# Fitting a nanobody to tropinone reductase

This site on tropinone reductase from Triticinae mixes nonpolar side chains with acidic and hydroxyl groups, spread over strands, helices and loops. A binder has to cover the greasy parts without leaving polar groups buried and unpaired.

Target sequence: MAAAGVSREKLMETAKQTFDGKLDILVNNVGRNVAKAAVEWTAEEYSHLMSTNLEAAFHLSQLAHPFLRDASIAGGGSVVNISSVASSLGYPTLALYCISKGGVNQLTRSLAAEWAQDKIRVNSVAPGGINTELQNSVDPKVIENTLLRTPMHRLGEPVEVASMVSFLCMPAASFVTGQVIYVDGGRTISG

Starting nanobody sequence: EVQLVESGGGVVQPGRSLRLSCAASGFTFILHFMHWVRQAPGKGLEWIGYIFFGGLSGYNPSLKSLVTISRDDSTNTLYLQMNSLRAEDTAIYYCAKSDFPIAISGGLAGLDYWGKGTLVTVSS

Modelled complex:
Amino acid sequence: MAAAGVSREKLMETAKQTFDGKLDILVNNVGRNVAKAAVEWTAEEYSHLMSTNLEAAFHLSQLAHPFLRDASIAGGGSVVNISSVASSLGYPTLALYCISKGGVNQLTRSLAAEWAQDKIRVNSVAPGGINTELQNSVDPKVIENTLLRTPMHRLGEPVEVASMVSFLCMPAASFVTGQVIYVDGGRTISG
Amino acid sequence: EVQLVESGGGVVQPGRSLRLSCAASGFTFILHFMHWVRQAPGKGLEWIGYIFFGGLSGYNPSLKSLVTISRDDSTNTLYLQMNSLRAEDTAIYYCAKSDFPIAISGGLAGLDYWGKGTLVTVSS
């Protein structure tokens, strides 16, 4: 959702007036990881998480479509959705997060198919455990389990995620659409 | 905490060049699209462009030939090179980013963190 008191439609209209209506790239990395036993979720909490994690990505993509169609970058406009290894793996206490990221992957496939005629490519990047400052405050046992279950036996680095996002947005990736690319050290294929 | 601190502004003669800097801290810089935005006296905000890792960048079409955005991921620093400056380029120049991590290239939408800006005055 847009900032309080201003709709996303108003923000996009202002940008169109400022930039001649062109938008090259949308990266959707919306959503929060909330841990709770599946039986403890209320209907209101369910709605909020799905709205935040999944509906927002769809809505932003809708609003961006006319700008992405008219993108000036060679090979057309590009959407990258940030998913997660949780889109393909089950985790206790993360049922709704896993569902929402699975939904992001299907959103990727569906929009890629529909928007190919508009020269818009849509792909997901699905990271595993990544070495960030926030990760450094995580319980060492969680990190240890991640490393154990990851064939490369290390966390990924931010540059390894950034490299894939950048590549997918470039003309060199012009025949890549509808894909979910795991940047996970093999976590999802060996677990 | 996210901090964005612009520098390099000042008074400059028409036709000259100027490079602005933005020192960034409090987030994983390499994962973020970074933006420059300006505001001329009495005018609205004007988006200049974005840059991401790997040379991925885009510019406001009306400013494309006048500016170059670059970044140094080893020092978490964003740069704006401006050439052939004219009086209409007088503005406060801001660096900005969205909340973690998002990119809407080509626009002001979703830019949640802004520096305080650096003033560039182009006068003869």

Every structure and outcome here is computed rather than measured. Each candidate carries substitutions in the nanobody and is compared with the reference, the best design so far.

## 1. Ala103→Tyr

What does a large aromatic do at this CDR3 position?

It is predicted to be harmless but no gain, so the starting design stays. The backbone hydrogen bond to target Val27, which needs no particular side chain, survives, although alanine's packing against that valine is lost.

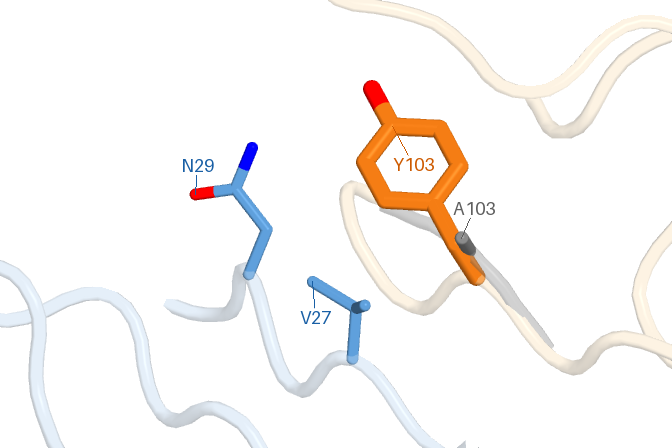
Ala103→Tyr near target Val27 and Asn29, with the old side chain gray, the new one orange and target residues blue. Throughout, dashed lines are the polar contacts of just the one model drawn; the description keeps to bonds found in a majority of the models.

## 2. Gly58→Asn

What follows from giving this CDR2 glycine an amide?

The substitution is predicted to be helpful and enters the reference. Glycine only grazes target Asp24, whereas asparagine hydrogen-bonds to Asp24 and Ser72, plausibly satisfying this polar patch. The pose also shifts, pairing the backbone of binder Pro101 with target Val27.

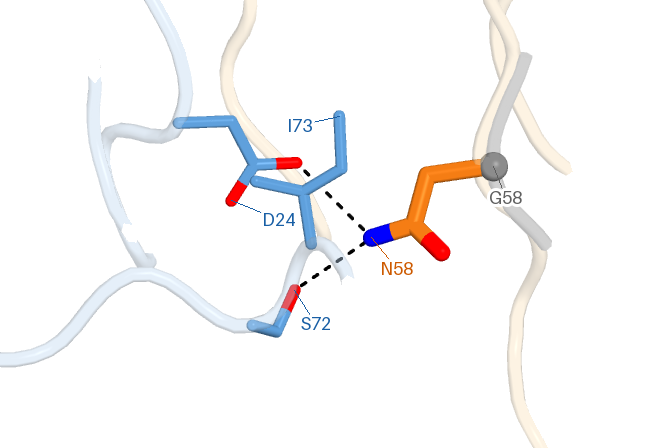
Gly58→Asn near target Asp24, Ser72 and Ile73, with the old binder laid onto the new pose.

## 3. Pro101→Glu/Ala103→Tyr

How does CDR3 take an acid and an aromatic together?

The pair is predicted to be harmful. In the reference, binder Pro101 pairs with the backbone of target Val27, and binder Ala103 with target Asp24 and Ile25. Their replacements pair with target Asn29 and Val27 respectively, suggesting that the loop slides into a poorer alignment. Neither substitution can be blamed alone.

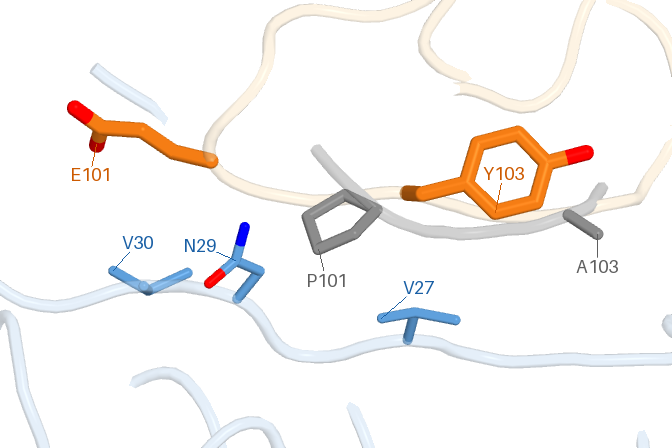
Pro101→Glu/Ala103→Tyr near target Val27, Asn29 and Val30, with the old binder laid onto the new pose.

## 4. Ser105→Gly

Does it matter if CDR3 gives up this hydroxyl?

Removing it is predicted to be harmless, and the reference is unchanged. Serine hydrogen-bonds to target Asp24, Ser72 and the Lys22 backbone, while glycine merely skims the strand. The contacts do not explain why the loss costs so little.

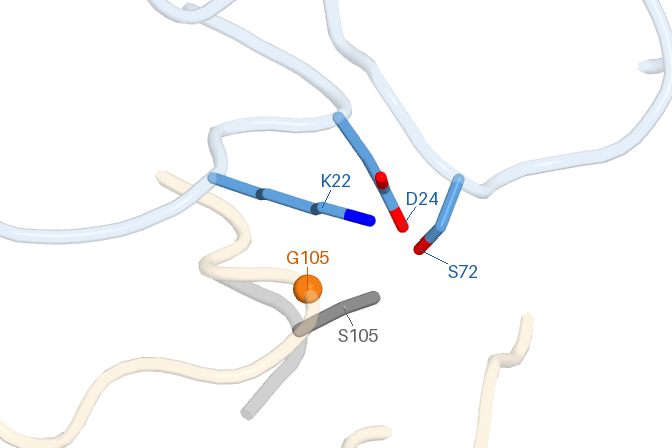
Ser105→Gly beside target Lys22, Asp24 and Ser72.

## 5. Gly107→Tyr/Leu108→Tyr

What about neighboring tyrosines in CDR3?

Together they are predicted to be severely harmful. Binder Tyr107 meets target Thr18 and Phe19, where glycine only brushed Asp20 and Gly21, but binder position 108 loses its backbone hydrogen bond to target Asp20. The added bulk may drive the accompanying shift in pose.

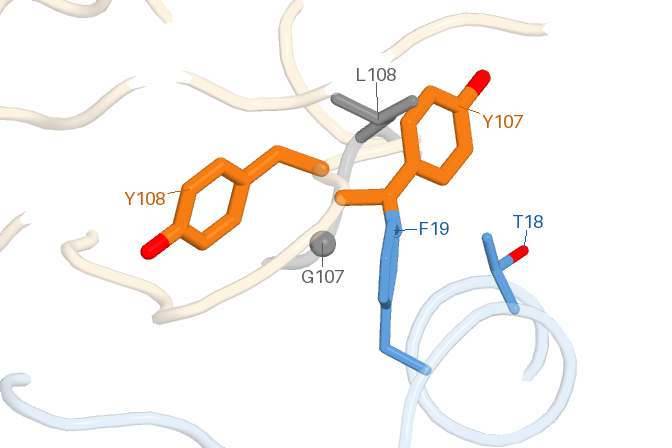
Gly107→Tyr/Leu108→Tyr near target Thr18 and Phe19, with the old binder laid onto the new pose.

## 6. Ala103→Ile

How does a branched side chain fare against the target strand?

It is predicted to be very harmful. Isoleucine keeps alanine's packing and backbone bond with target Ile25, but loses the backbone bond to Asp24 as the pose shifts. Tyrosine was tolerated here in the starting design, so branching or the newer alignment may matter more than size alone.

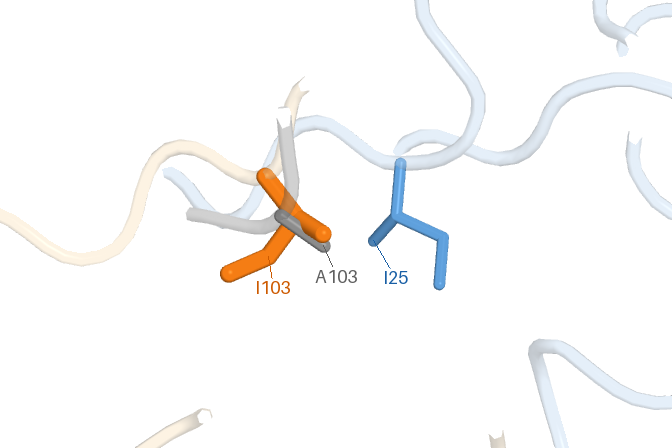
Ala103→Ile at target Ile25, with the old binder laid onto the new pose.

## 7. Phe52→Leu

What happens when this CDR2 ring becomes aliphatic?

The prediction is a strongly harmful change. Phenylalanine lies against target Val165 and Ser166, while leucine reaches only Ser166. A broad ring probably covers this helical surface in a way that a smaller nonpolar group cannot.

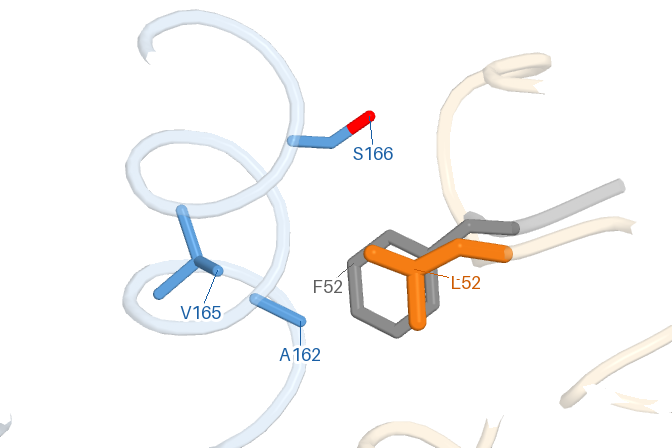
Phe52→Leu beside target Ala162, Val165 and Ser166.

## 8. Ile30→Ser/Asn58→Gly

What comes of smaller residues in both CDR1 and CDR2?

This candidate is predicted to be highly harmful. Serine gives up isoleucine's packing against target Pro158 and Val159, and glycine forfeits the hydrogen bonds to target Asp24 and Ser72. Candidate 2 makes the missing asparagine a likely contributor.

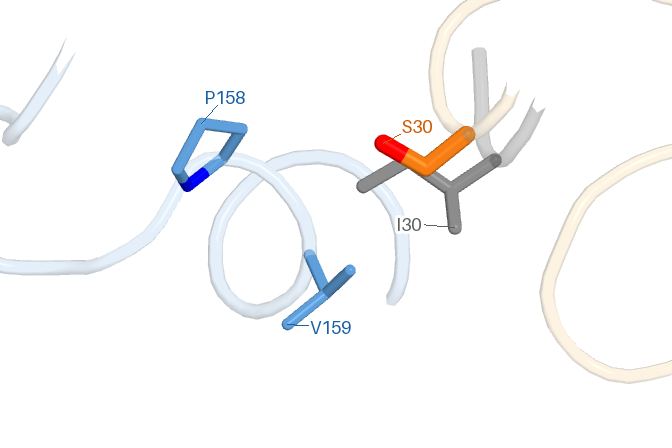
Ile30→Ser beside target Pro158 and Val159.

## 9. Leu56→Tyr/Ile102→Tyr

How do tyrosines compare with these aliphatic residues?

They are predicted to be severely harmful. In the reference, binder Leu56 rests on target Ile25, Cys169 and Met170, and binder Ile102 on target Thr18, Phe19, Leu23 and Leu26. The candidate cannot be placed reliably, so crowding is only a guess.

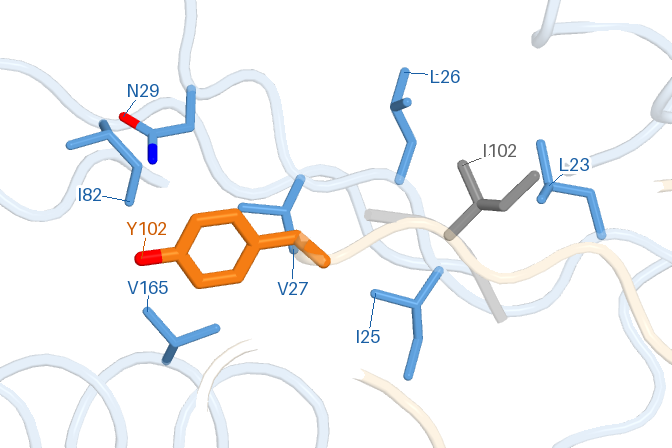
Ile102→Tyr laid onto the earlier design's pose, near target Leu23, Ile25, Leu26 and Val27.

## 10. Phe52→Thr/Phe100→Asn

What if two phenylalanines turn small and polar?

The exchange is predicted to be very harmful and leaves the pose uncertain. It removes the CDR2 ring from target Val165 and Ser166 and the CDR3 ring from target Thr14. Lost nonpolar coverage is a plausible cause, consistent with candidate 7.

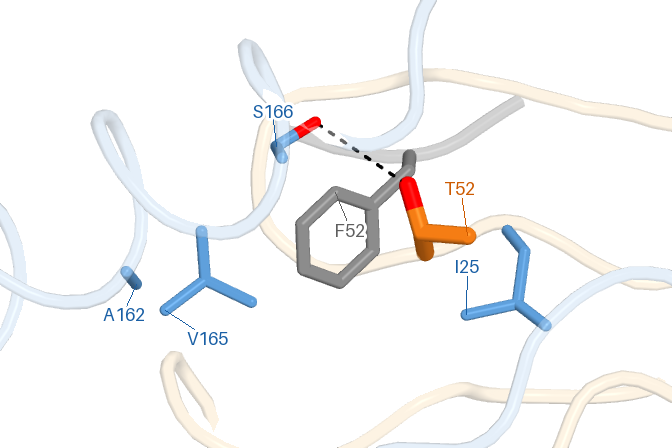
Phe52→Thr near target Ile25, Ala162, Val165 and Ser166.

## 11. Ile102→Asn

How does an amide serve at this CDR3 position?

It is predicted to be harmful. Isoleucine's packing against target Thr18, Phe19, Leu23 and Leu26 gives way to a backbone bond with target Val27 in a shifted pose. That largely greasy cluster probably suits a hydrocarbon better.

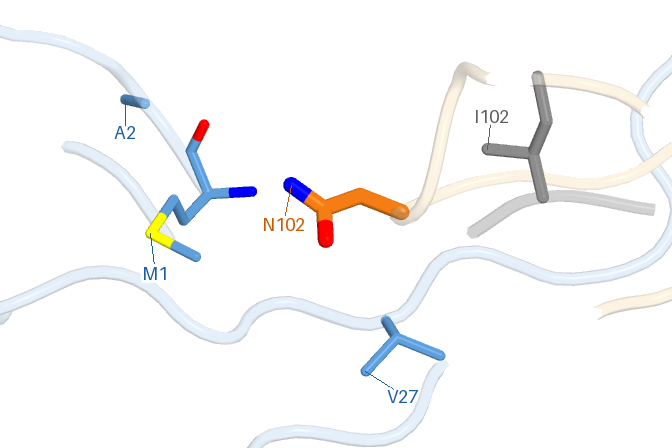
Ile102→Asn near target Met1, Ala2 and Val27, with the old binder laid onto the new pose.

## 12. Leu56→Tyr

What does the CDR2 tyrosine do by itself?

Alone, it is predicted to be severely harmful, and no dependable complex emerges. Leucine's place among target Ile25, Cys169 and Met170 may be too tight or too nonpolar for a phenol. This could account for candidate 9, leaving the effect of Ile102→Tyr unknown.

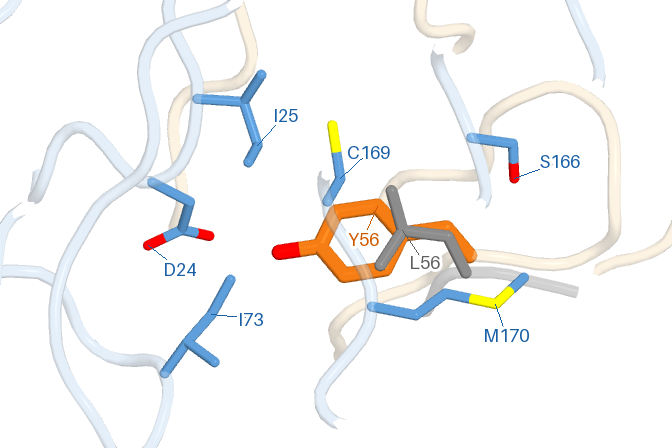
Leu56→Tyr near target Ile25, Ile73, Cys169 and Met170.

## 13. Asp99→Glu/Pro101→Gly

What do a longer acid and a more flexible backbone do for CDR3?

The combination is predicted to be helpful and becomes the reference. Neither acid touches the target steadily, and glycine keeps proline's backbone bond to target Val27 without its packing. Binder Asn58 gains contact with target Ile73, and binder Phe100 moves from target Thr14 to Asn29, while some other packing is lost. The loop may settle more easily, but neither substitution is isolated.

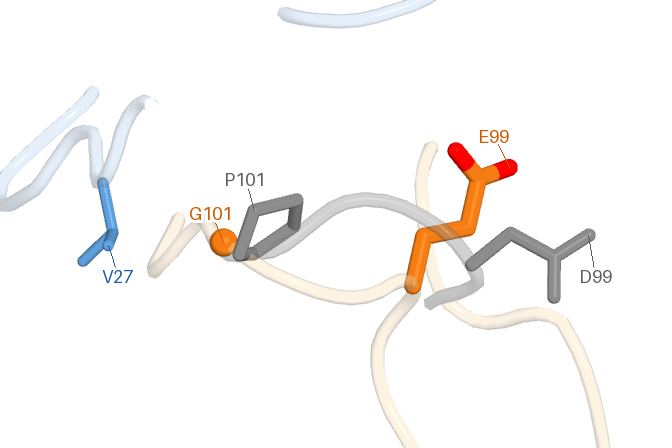
Asp99→Glu/Pro101→Gly with target Val27.

## 14. Asn58→Tyr/Ile104→Thr

How does an aromatic in CDR2 combine with a threonine in CDR3?

The result is predicted to be highly harmful. Tyrosine leans on target Ser72 and Ile73 but lacks asparagine's hydrogen bonds to Asp24 and Ser72. Threonine contacts target Leu23 instead of Phe19 and Gly21. Either the polar or the nonpolar loss could be responsible.

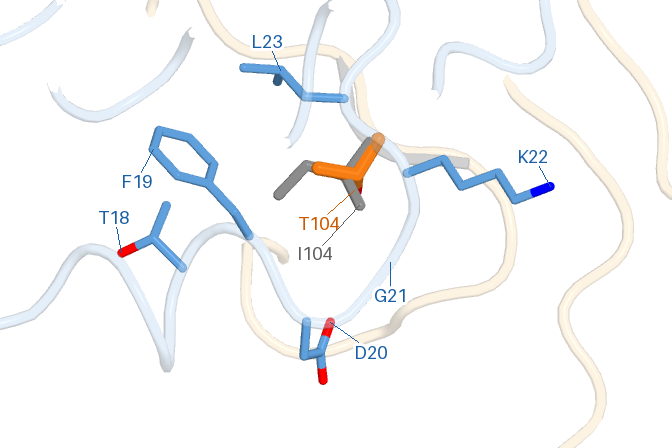
Ile104→Thr near target Phe19, Gly21 and Leu23.

## 15. Gly101→Leu/Ala109→Val

Does more hydrocarbon in CDR3 make a difference?

It is predicted to be harmless, with no advantage, and is not carried forward. Leucine keeps the backbone bond to target Val27 and adds packing there. Valine reaches target Thr14, Ala15 and Phe19 but gives up alanine's contacts with Thr18 and Asp20, including a hydrogen bond. Gains and losses may cancel.

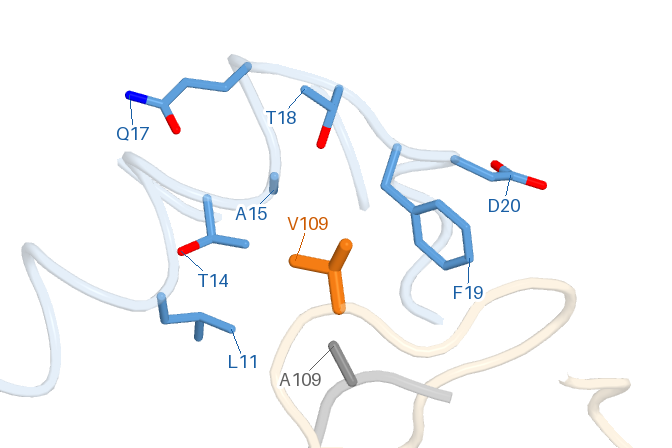
Ala109→Val near target Thr14, Ala15, Thr18, Phe19 and Asp20.

## 16. Phe52→Ser/Gly106→His

What happens when CDR2 loses a ring and CDR3 gains one?

This pairing is predicted to be very harmful, with no trustworthy placement. In the reference, the phenylalanine contacts target Ser166 and the glycine lightly touches target Gly21. The outcome fits the other replacements of binder Phe52, although histidine may contribute.

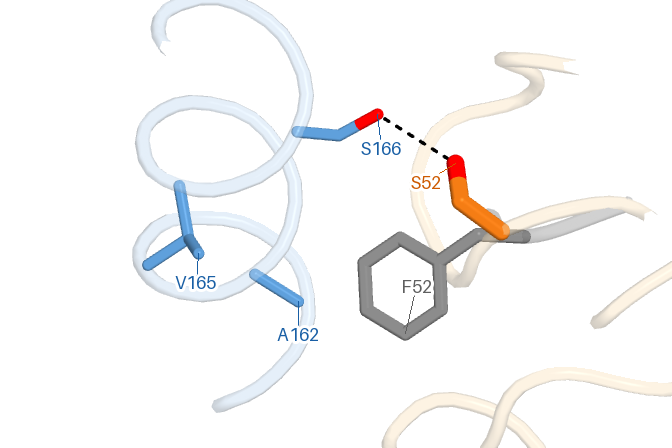
Phe52→Ser beside target Ala162, Val165 and Ser166.

## 17. Gly54→His/Ser57→Thr

How does CDR2 respond to larger polar residues?

They are predicted to be harmful. Histidine packs and hydrogen-bonds with target Ser163, where glycine only skimmed Ser166 and Met170, and threonine loses serine's faint contact with target Ile73. These contacts do not explain the decline.

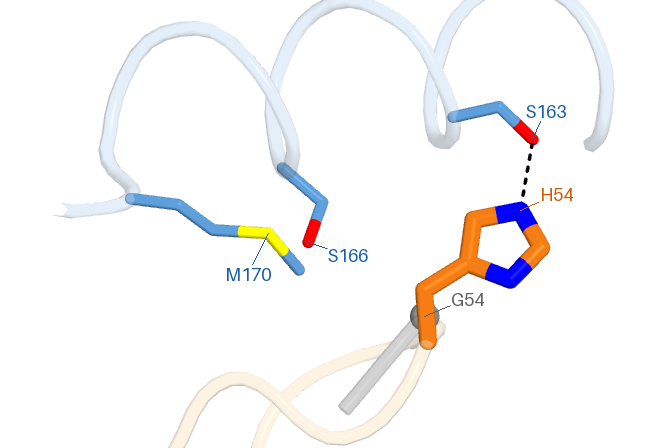
Gly54→His near target Ser163, Ser166 and Met170.

## 18. Ile30→Ser/His32→Phe

What follows when one CDR1 residue turns polar and another nonpolar?

The pair is predicted to be helpful and joins the reference. Serine loses isoleucine's packing against target Pro158 and Val159, binder position 32 has no steady target contact before or after, and binder Phe52 gains target Ala162. The benefit may be indirect and cannot be assigned to either substitution. It does suggest that candidate 8 suffered mainly from losing its asparagine.

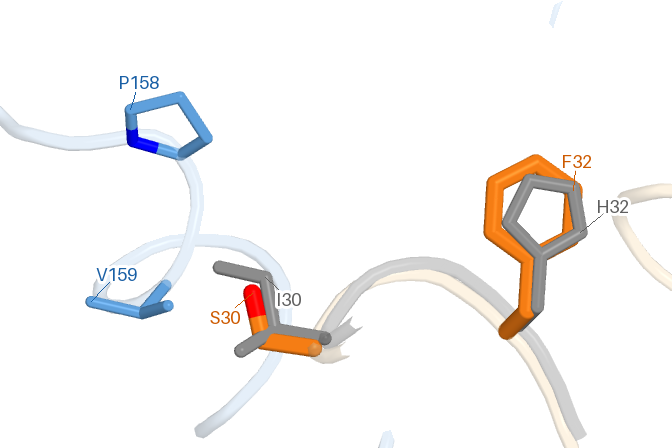
Ile30→Ser/His32→Phe with target Pro158 and Val159.

## The resulting design

Candidate 18 is the best overall and is predicted to bind far better than the start. It carries Ile30→Ser/His32→Phe/Gly58→Asn/Asp99→Glu/Pro101→Gly, and its interface is modelled with confidence.

Final sequence: EVQLVESGGGVVQPGRSLRLSCAASGFTFSLFFMHWVRQAPGKGLEWIGYIFFGGLSNYNPSLKSLVTISRDDSTNTLYLQMNSLRAEDTAIYYCAKSEFGIAISGGLAGLDYWGKGTLVTVSS

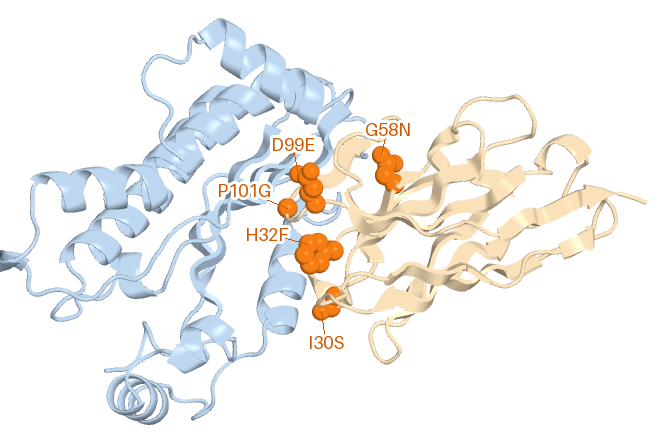
The final complex, with the target pale blue, the binder pale orange and side chains that differ from the start as orange spheres.

## What this target wants

The predictions favor a CDR2 that covers the target helix around Ala162 and Ser166, with phenylalanine at binder position 52 and leucine at 56. Binder Phe53 also lies there but is untested. At binder position 58, they favor an asparagine that hydrogen-bonds to target Asp24 and Ser72.

In CDR3, they favor backbone pairing with the target strand from Lys22 to Val27, through binder positions 101, 103 and 105. Alanine suits 103, while 101 and 105 allow some variation. Isoleucine is preferred at 102, and perhaps 104, facing target Leu23 and Phe19.

The modelled results argue against shrinking binder Phe52, or placing tyrosine at 56, asparagine at 102, isoleucine at 103 or paired tyrosines at 107 and 108. An added contact alone does not ensure better predicted binding.